Q: What chemical problem does this site pose for a binder?

A: The target, the C-terminal domain of an Activator of Hsp90 ATPase homologue 1/2-like protein from Candidatus Heimdallarchaeota archaeon LC_3, presents aromatic and aliphatic side chains mixed with polar ones. A binder must cover the oily surface without stranding polar groups. All structures and binding effects here are model predictions, and experiments might disagree.

Q: Take these sequences.

Target: MYEMIQEITIESNINNVYDALVEEEQLTQWWTHSVKTKPVIGSTSEFGFYGGQVVFKMTVIDLKKPKSVQWECVGGLPEWVDTKLSFTLKEHENRTVLRFKHLNWKSTENLFGMVNHSWALYLKSLKDFIETGTGAPNTT

Starting binder, a 63-residue minibinder: MKKRKIYRITFKHKGKTYRVAAESAEELIKKVKEIAKKNGNLDAEVYNAIAEIMFEDLRQRQQ

Structure prediction before any mutation:
Amino acid sequence: MYEMIQEITIESNINNVYDALVEEEQLTQWWTHSVKTKPVIGSTSEFGFYGGQVVFKMTVIDLKKPKSVQWECVGGLPEWVDTKLSFTLKEHENRTVLRFKHLNWKSTENLFGMVNHSWALYLKSLKDFIETGTGAPNTT
Amino acid sequence: MKKRKIYRITFKHKGKTYRVAAESAEELIKKVKEIAKKNGNLDAEVYNAIAEIMFEDLRQRQQ
Repeated sequence: MYEMIQEITIESNINNVYDALVEEEQLTQWWTHSVKTKPVIGSTSEFGFYGGQVVFKMTVIDLKKPKSVQWECVGGLPEWVDTKLSFTLKEHENRTVLRFKHLNWKSTENLFGMVNHSWALYLKSLKDFIETGTGAPNTT
Repeated sequence: MKKRKIYRITFKHKGKTYRVAAESAEELIKKVKEIAKKNGNLDAEVYNAIAEIMFEDLRQRQQ
């Protein structure tokens, strides 16, 4: 099984970063405008793209406020199914270090690289949203 | 008339090559899915085409 790992530093306290990861209205400001989610373990979150032509369905599997959020991918693109998203946070000198993993991939030969690059762009969107109030979510 | 950006994708499905165009990424994905469903189930090549459309659209928004 394979994983991608990225790490960014966000100039904000850990609680602000955690809230941006779990609050529906905040998720729409950095990830995609079409979000349905509840911060409840076992609930299914939906992240929609392109008028619902692609909808990623993800089960919340971990909520350890303010340090950890995880989803298991259960629908969307076939290679996504059974993969997991992991956001872990550590506070360091009024900054938050966010470590992102997209783990449990069966192959790196197909979508893995494009998804890895896409995460770099969305994690920058998250950082920009928290630090400036303006992210770059998918708006279609 | 208004100038519109044209999105294009070339993909294979069940041994045939398709060249598809649309005025948006959403419309292009819809057309790709419609072609695939008419000729069978969505397969890995079709899902790869959908992902490629998504990635290219995201990349272009960075410019």

How do they meet?

A: The binder's first helix lies against target Y50 and Q53, while its second runs from target P78 to L121. Each mutant is built on and compared with the template, the best design so far. Only replacements that improve on it carry forward.

Q: What happens with E to W at position 52, D to V at 57 and R to H at 61?

A: E52 grazes target M114, D57 packs against and hydrogen-bonds to target Y50, and R61 bonds to the target's P137 backbone. The modelled interaction gets much weaker. V57 still touches Y50, but W52 and H61 find no steady partner. Losing those hydrogen bonds is a plausible cause.

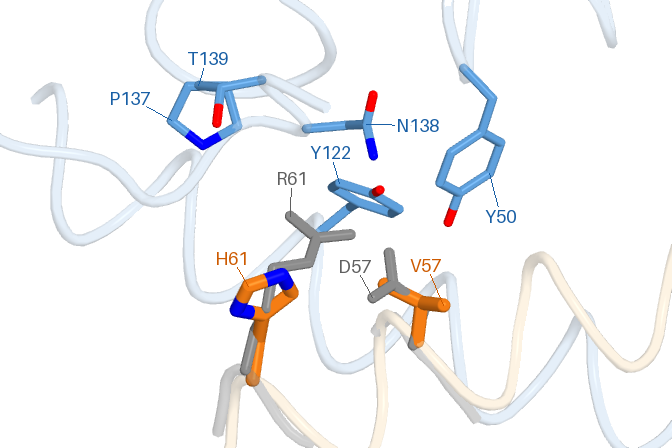
D to V at 57 and R to H at 61 near target Y50 and P137, with old side chains gray, new ones orange and target residues blue. Dashes in these pictures mark polar contacts in a single prediction; some don't hold up in repeat predictions, and the text doesn't count them.

Q: And A to V at position 51, M to Y at 54 and D to E at 57?

A: A51 touches target L111, M54 nestles among target F49, Y50, V54 and F56, and D57 bonds to Y50. The predicted loss is large. No reliable binding arrangement emerges, so crowding by the bigger side chains is only a guess.

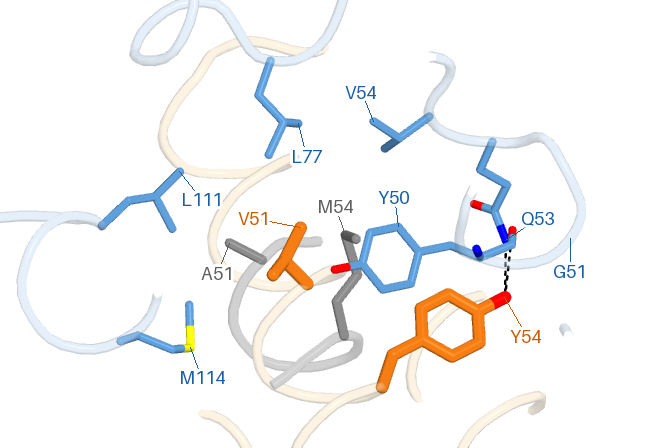
M to Y at 54 and A to V at 51, with target Y50, V54 and L111.

Q: What about K to Q at position 33 with M to V at 54?

A: K33 hydrogen-bonds to target Q53, including its backbone, and M54 occupies the hydrophobic cluster. This mutant is predicted to bind far more weakly. Its placement is uncertain; short, branched valine may fit the cluster less well than flexible methionine.

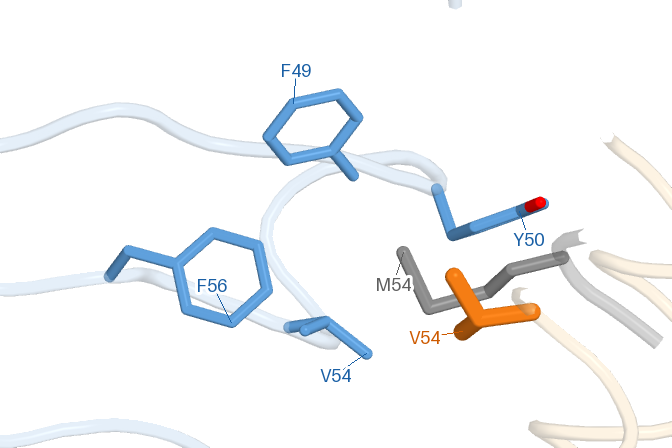
M to V at 54, with target F49, Y50, V54 and F56.

Q: How about A to L at position 44, N to Y at 48 and A to G at 51?

A: A44 has no steady partner, N48 hydrogen-bonds to target N110, and A51 touches target L111. The modelled interaction gets stronger, making this the template. Y48 lies against target N110 and M114, and binder Y47 gains target L77, while G51 only grazes the target and L44 stays free. The broad ring may cover more surface, though no replacement is tested alone.

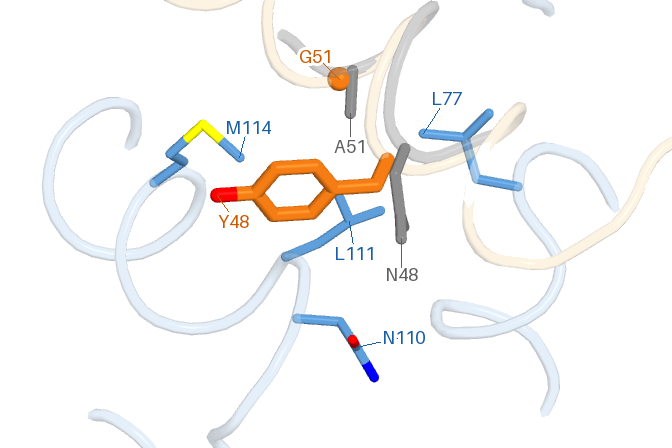
N to Y at 48 and A to G at 51, with target N110, L111 and M114.

Q: Take A to I at position 25, E to L at 26, G to Q at 51 and D to L at 57.

A: A25, E26 and D57 surround target Y50, and binder G51 skims target L111 and M114. A large predicted loss follows. The model cannot place this binder reliably. Glutamine may need too much room, and leucine cannot supply the hydrogen bond of D57.

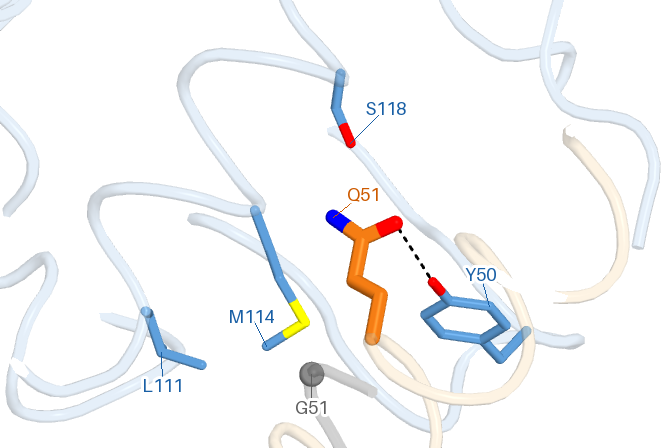
G to Q at 51, with target L111, M114 and S118.

Q: What of I to L at position 29, Y to Q at 47 and D to R at 57?

A: I29 touches target Y50 and Q53, Y47 covers target L77 and P78, and D57 bonds to Y50. Predicted binding is weaker. L29 keeps the same partners, and Q47 meets target P78 and L111 and bonds to the E79 backbone. R57 loses Y50, which may outweigh those additions.

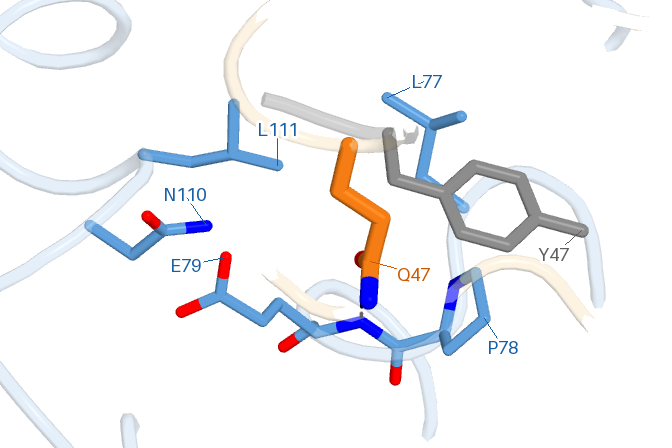
Y to Q at 47, with target L77, P78, E79 and L111.

Q: Consider E to K at position 26, K to R at 30, K to L at 33 and Q to N at 62.

A: E26 touches target Y50, K30 and K33 engage target Q53, and Q62 rests on target L121. The mutant is predicted to bind more tightly and becomes the template. K26 and N62 keep those partners, while L33 only brushes Q53. The backbones of K26 and R30 now hydrogen-bond to Q53, suggesting a better-seated first helix. Binder L44 also reaches target P78.

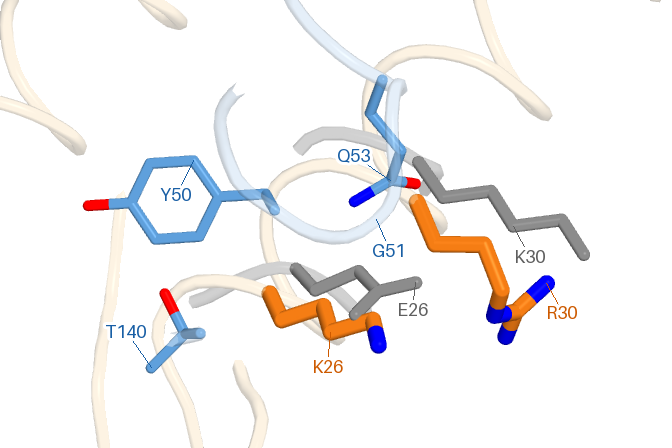
E to K at 26 and K to R at 30, with target Y50 and Q53.

Q: And K to R at position 14 with L to A at 44?

A: K14, in a loop, has no steady target contact, while L44 touches target P78. The modelled interaction is essentially unchanged, so the template stays. Neither new residue holds a contact, which suggests that leucine's contact with P78 adds little.

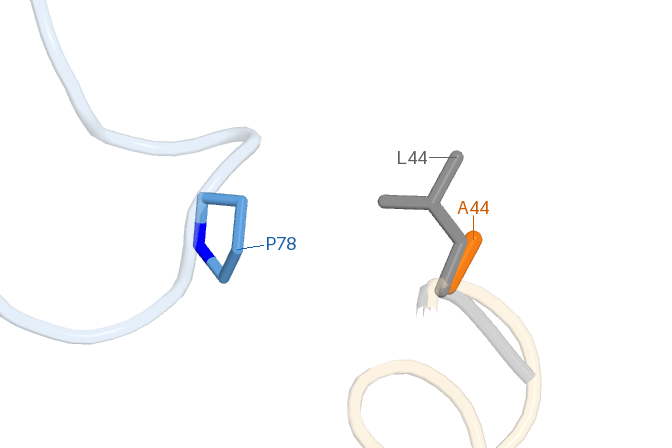
L to A at 44, with target P78.

Q: What follows from K to F at position 26, D to Y at 57 and L to M at 58?

A: K26 and D57 flank target Y50, and L58 sits against target S118, L121 and Y122. Predicted binding becomes much weaker. No dependable arrangement appears; the added rings may crowd Y50.

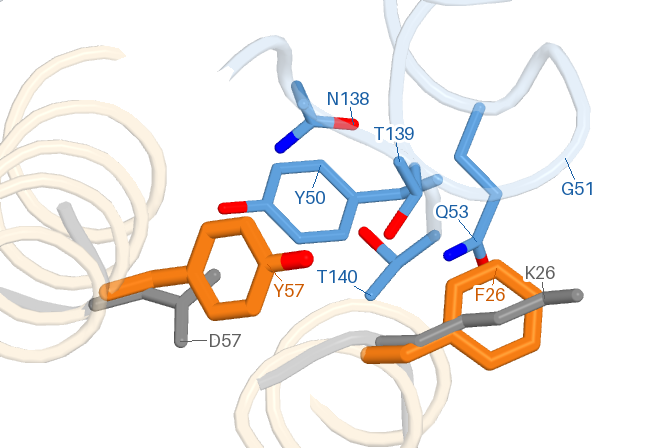
K to F at 26 and D to Y at 57, laid onto the template's pose near target Y50 and Q53.

Q: How about K to A at position 26, R to I at 30 and R to Q at 59?

A: K26 touches target Y50, it and R30 make backbone bonds to target Q53, and R59 grazes target L121. The result is a large predicted loss. A26 and I30 still touch Y50 and Q53 respectively, and Q59 bonds to target H117. The backbone bonds vanish, however, perhaps because the helix sits differently.

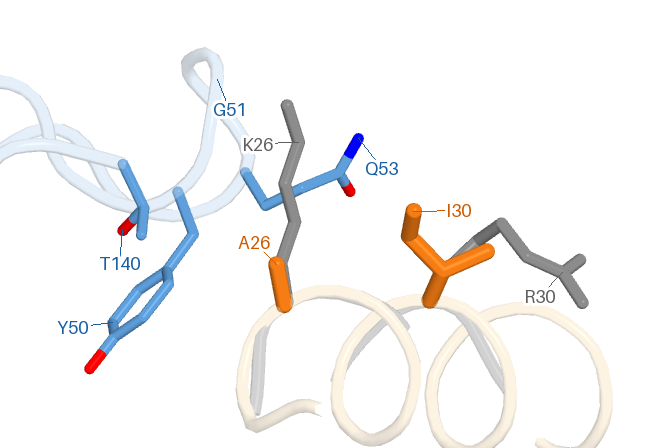
K to A at 26 and R to I at 30, with target Y50 and Q53.

Q: What about M to L at position 54 with N to Q at 62?

A: M54 contacts target F49, Y50, V54 and F56, and N62 touches target L121. The modelled interaction weakens greatly. Q62 keeps L121 and bonds to the target's A136 backbone. L54 loses target V54, binder F55 leaves target H117, and binder L58 leaves target S118 and L121. Since earlier templates carry Q62, branched leucine is the likelier cause, perhaps by displacing the helix.

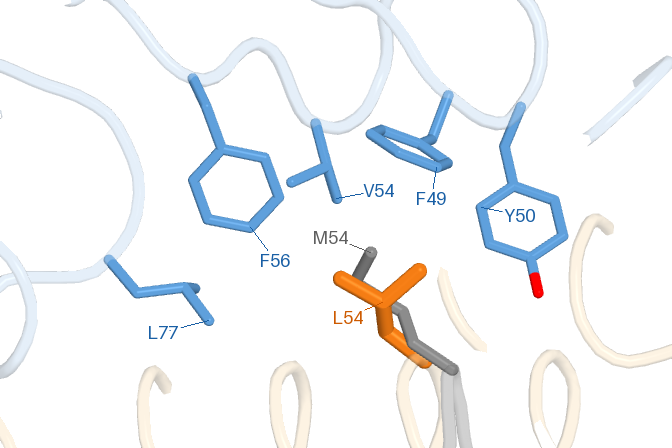
M to L at 54, with target F49, Y50, V54 and F56.

Q: Take Y to R at position 48, I to R at 50 and R to L at 59.

A: In this template, Y48 touches target E79 and bonds to target N110. I50 skims target V54 and L77, and R59 grazes target L121. Far weaker binding is predicted. The placement is unreliable, but charged arginine probably suits the oily surface near position 50 poorly.

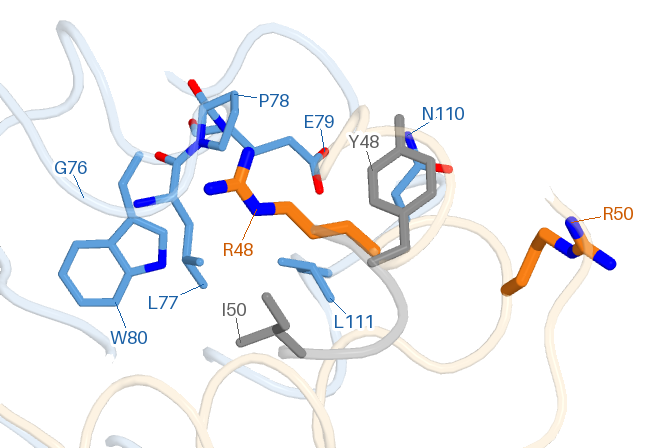
Y to R at 48 and I to R at 50, laid onto the template's pose near target L77, E79 and N110.

Q: And K to D at position 26, F to V at 55 and R to L at 61?

A: K26 engages target Y50 and Q53, F55 covers target M114 and H117, and R61 now only brushes target Y122 and N138. Again the predicted loss is large. No trustworthy complex results; valine may be too small to cover what the ring does.

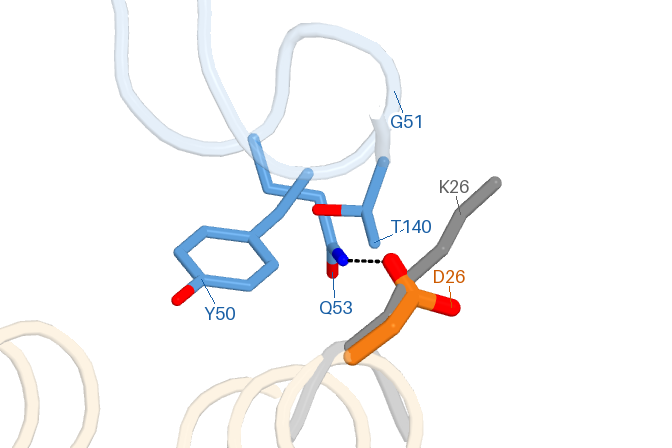
K to D at 26, with target Y50 and Q53.

Q: Consider K to P at position 26, Y to R at 48, I to T at 50 and M to I at 54.

A: K26 meets target Y50 and Q53, Y48 meets target E79 and N110, I50 skims target V54 and L77, and M54 fills the cluster. The modelled interaction gets far weaker. With no secure placement, the cause is unclear, though proline can disturb a helix.

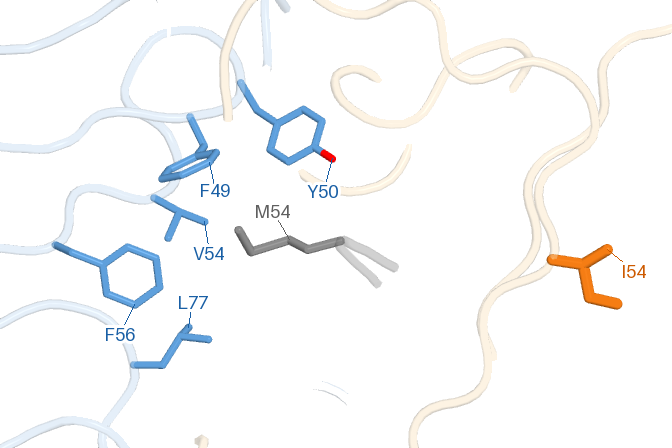
M to I at 54, laid onto the template's pose near target F49, Y50, V54 and F56.

Q: What about K to M at position 26 with M to I at 54?

A: K26 touches target Y50 and bonds to Q53, while M54 reaches into the cluster. This mutant is predicted to bind much more weakly. M26 preserves those contacts and adds target T140, but I54 loses target F49 and F56. Isoleucine's shorter reach is the likelier explanation.

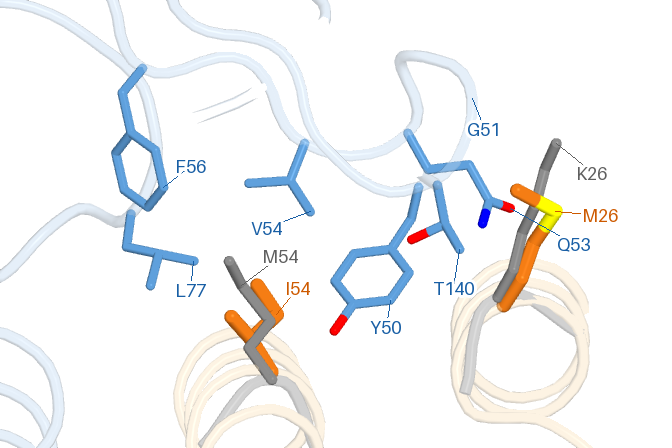
M to I at 54 and K to M at 26, with target Y50, Q53, V54 and F56.

Q: How about L to V at position 58 with R to Y at 61?

A: L58 rests on target S118, L121 and Y122, and R61 grazes target Y122 and N138. Predicted binding drops sharply. V58 keeps the same partners and Y61 has no steady one, so the contacts hardly explain a loss this large.

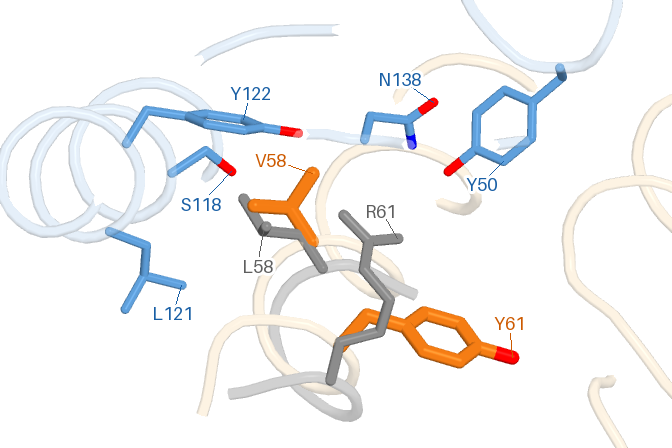
L to V at 58 and R to Y at 61, with target S118, L121, Y122 and N138.

Q: Take K to F at position 26, I to L at 50 and M to S at 54.

A: K26 engages target Y50 and Q53, I50 skims target V54 and L77, and M54 sits in the cluster. The modelled interaction is much weaker. The binder shifts: S54 bonds to target N138, L50 meets target Y50, and F26 grazes target T139 and T140. Small, polar serine probably cannot anchor the helix in the cluster.

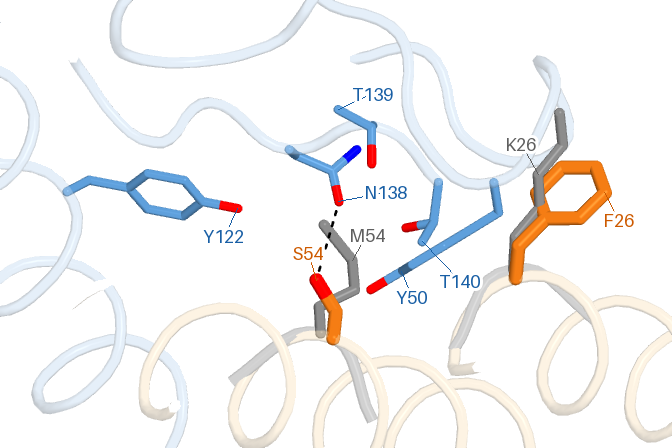
M to S at 54 and K to F at 26, with the old binder laid onto the new pose near target Y50, N138 and T140.

Q: And N to G at position 41 with L to P at 42?

A: Both lie in a binder loop without steady target contacts. There is a predicted gain, and this becomes the template. Neither new residue engages the target, so contacts do not explain it. Glycine and proline may favor the turn into the second helix.

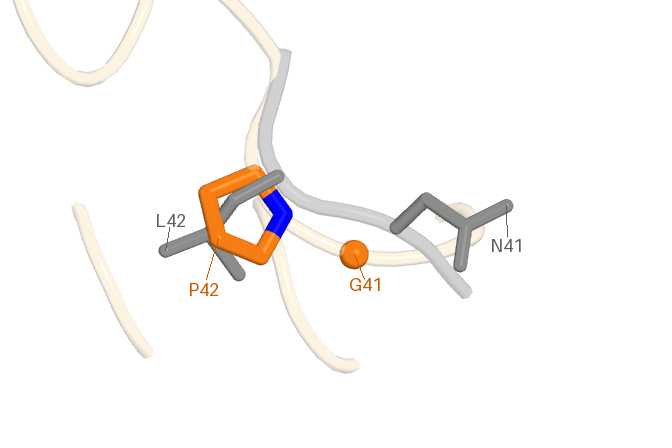
N to G at 41 and L to P at 42, with no target residue close enough to draw.

Q: Which design is best overall?

A: That mutant, predicted to bind far more tightly than the start, with a confidently modelled interface. It accumulates K26, R30, L33, G41, P42, L44, Y48, G51 and N62.

Its sequence: MKKRKIYRITFKHKGKTYRVAAESAKELIRKVLEIAKKNGGPDLEVYYAIGEIMFEDLRQRNQ

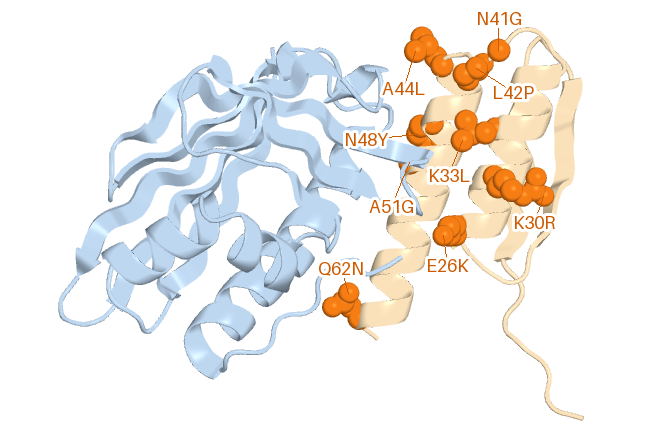
The final complex, with the target pale blue, the binder pale orange and side chains that differ from the start as orange spheres.

Q: What does this target want from a binder?

A: The predictions favor unbranched, hydrophobic methionine at binder position 54, against target F49, Y50 and V54, and aspartate at 57, hydrogen-bonding to Y50. Every mutant altering either fares worse, though always with other replacements present.

Along the second helix, they favor rings at 47, 48 and 55, covering target P78, N110, M114 and H117, a tiny residue at 51, and leucine at 58 against target L121 and Y122. In the first helix, they favor A25 and I29 beside target Y50, and long side chains at 26 and 30, with backbones bonded to target Q53. Glycine and proline suit loop positions 41 and 42.

They argue against branched, aromatic or small polar residues at 54, bulk at 51, and trading away the hydrogen bond at 57 for more hydrophobic surface.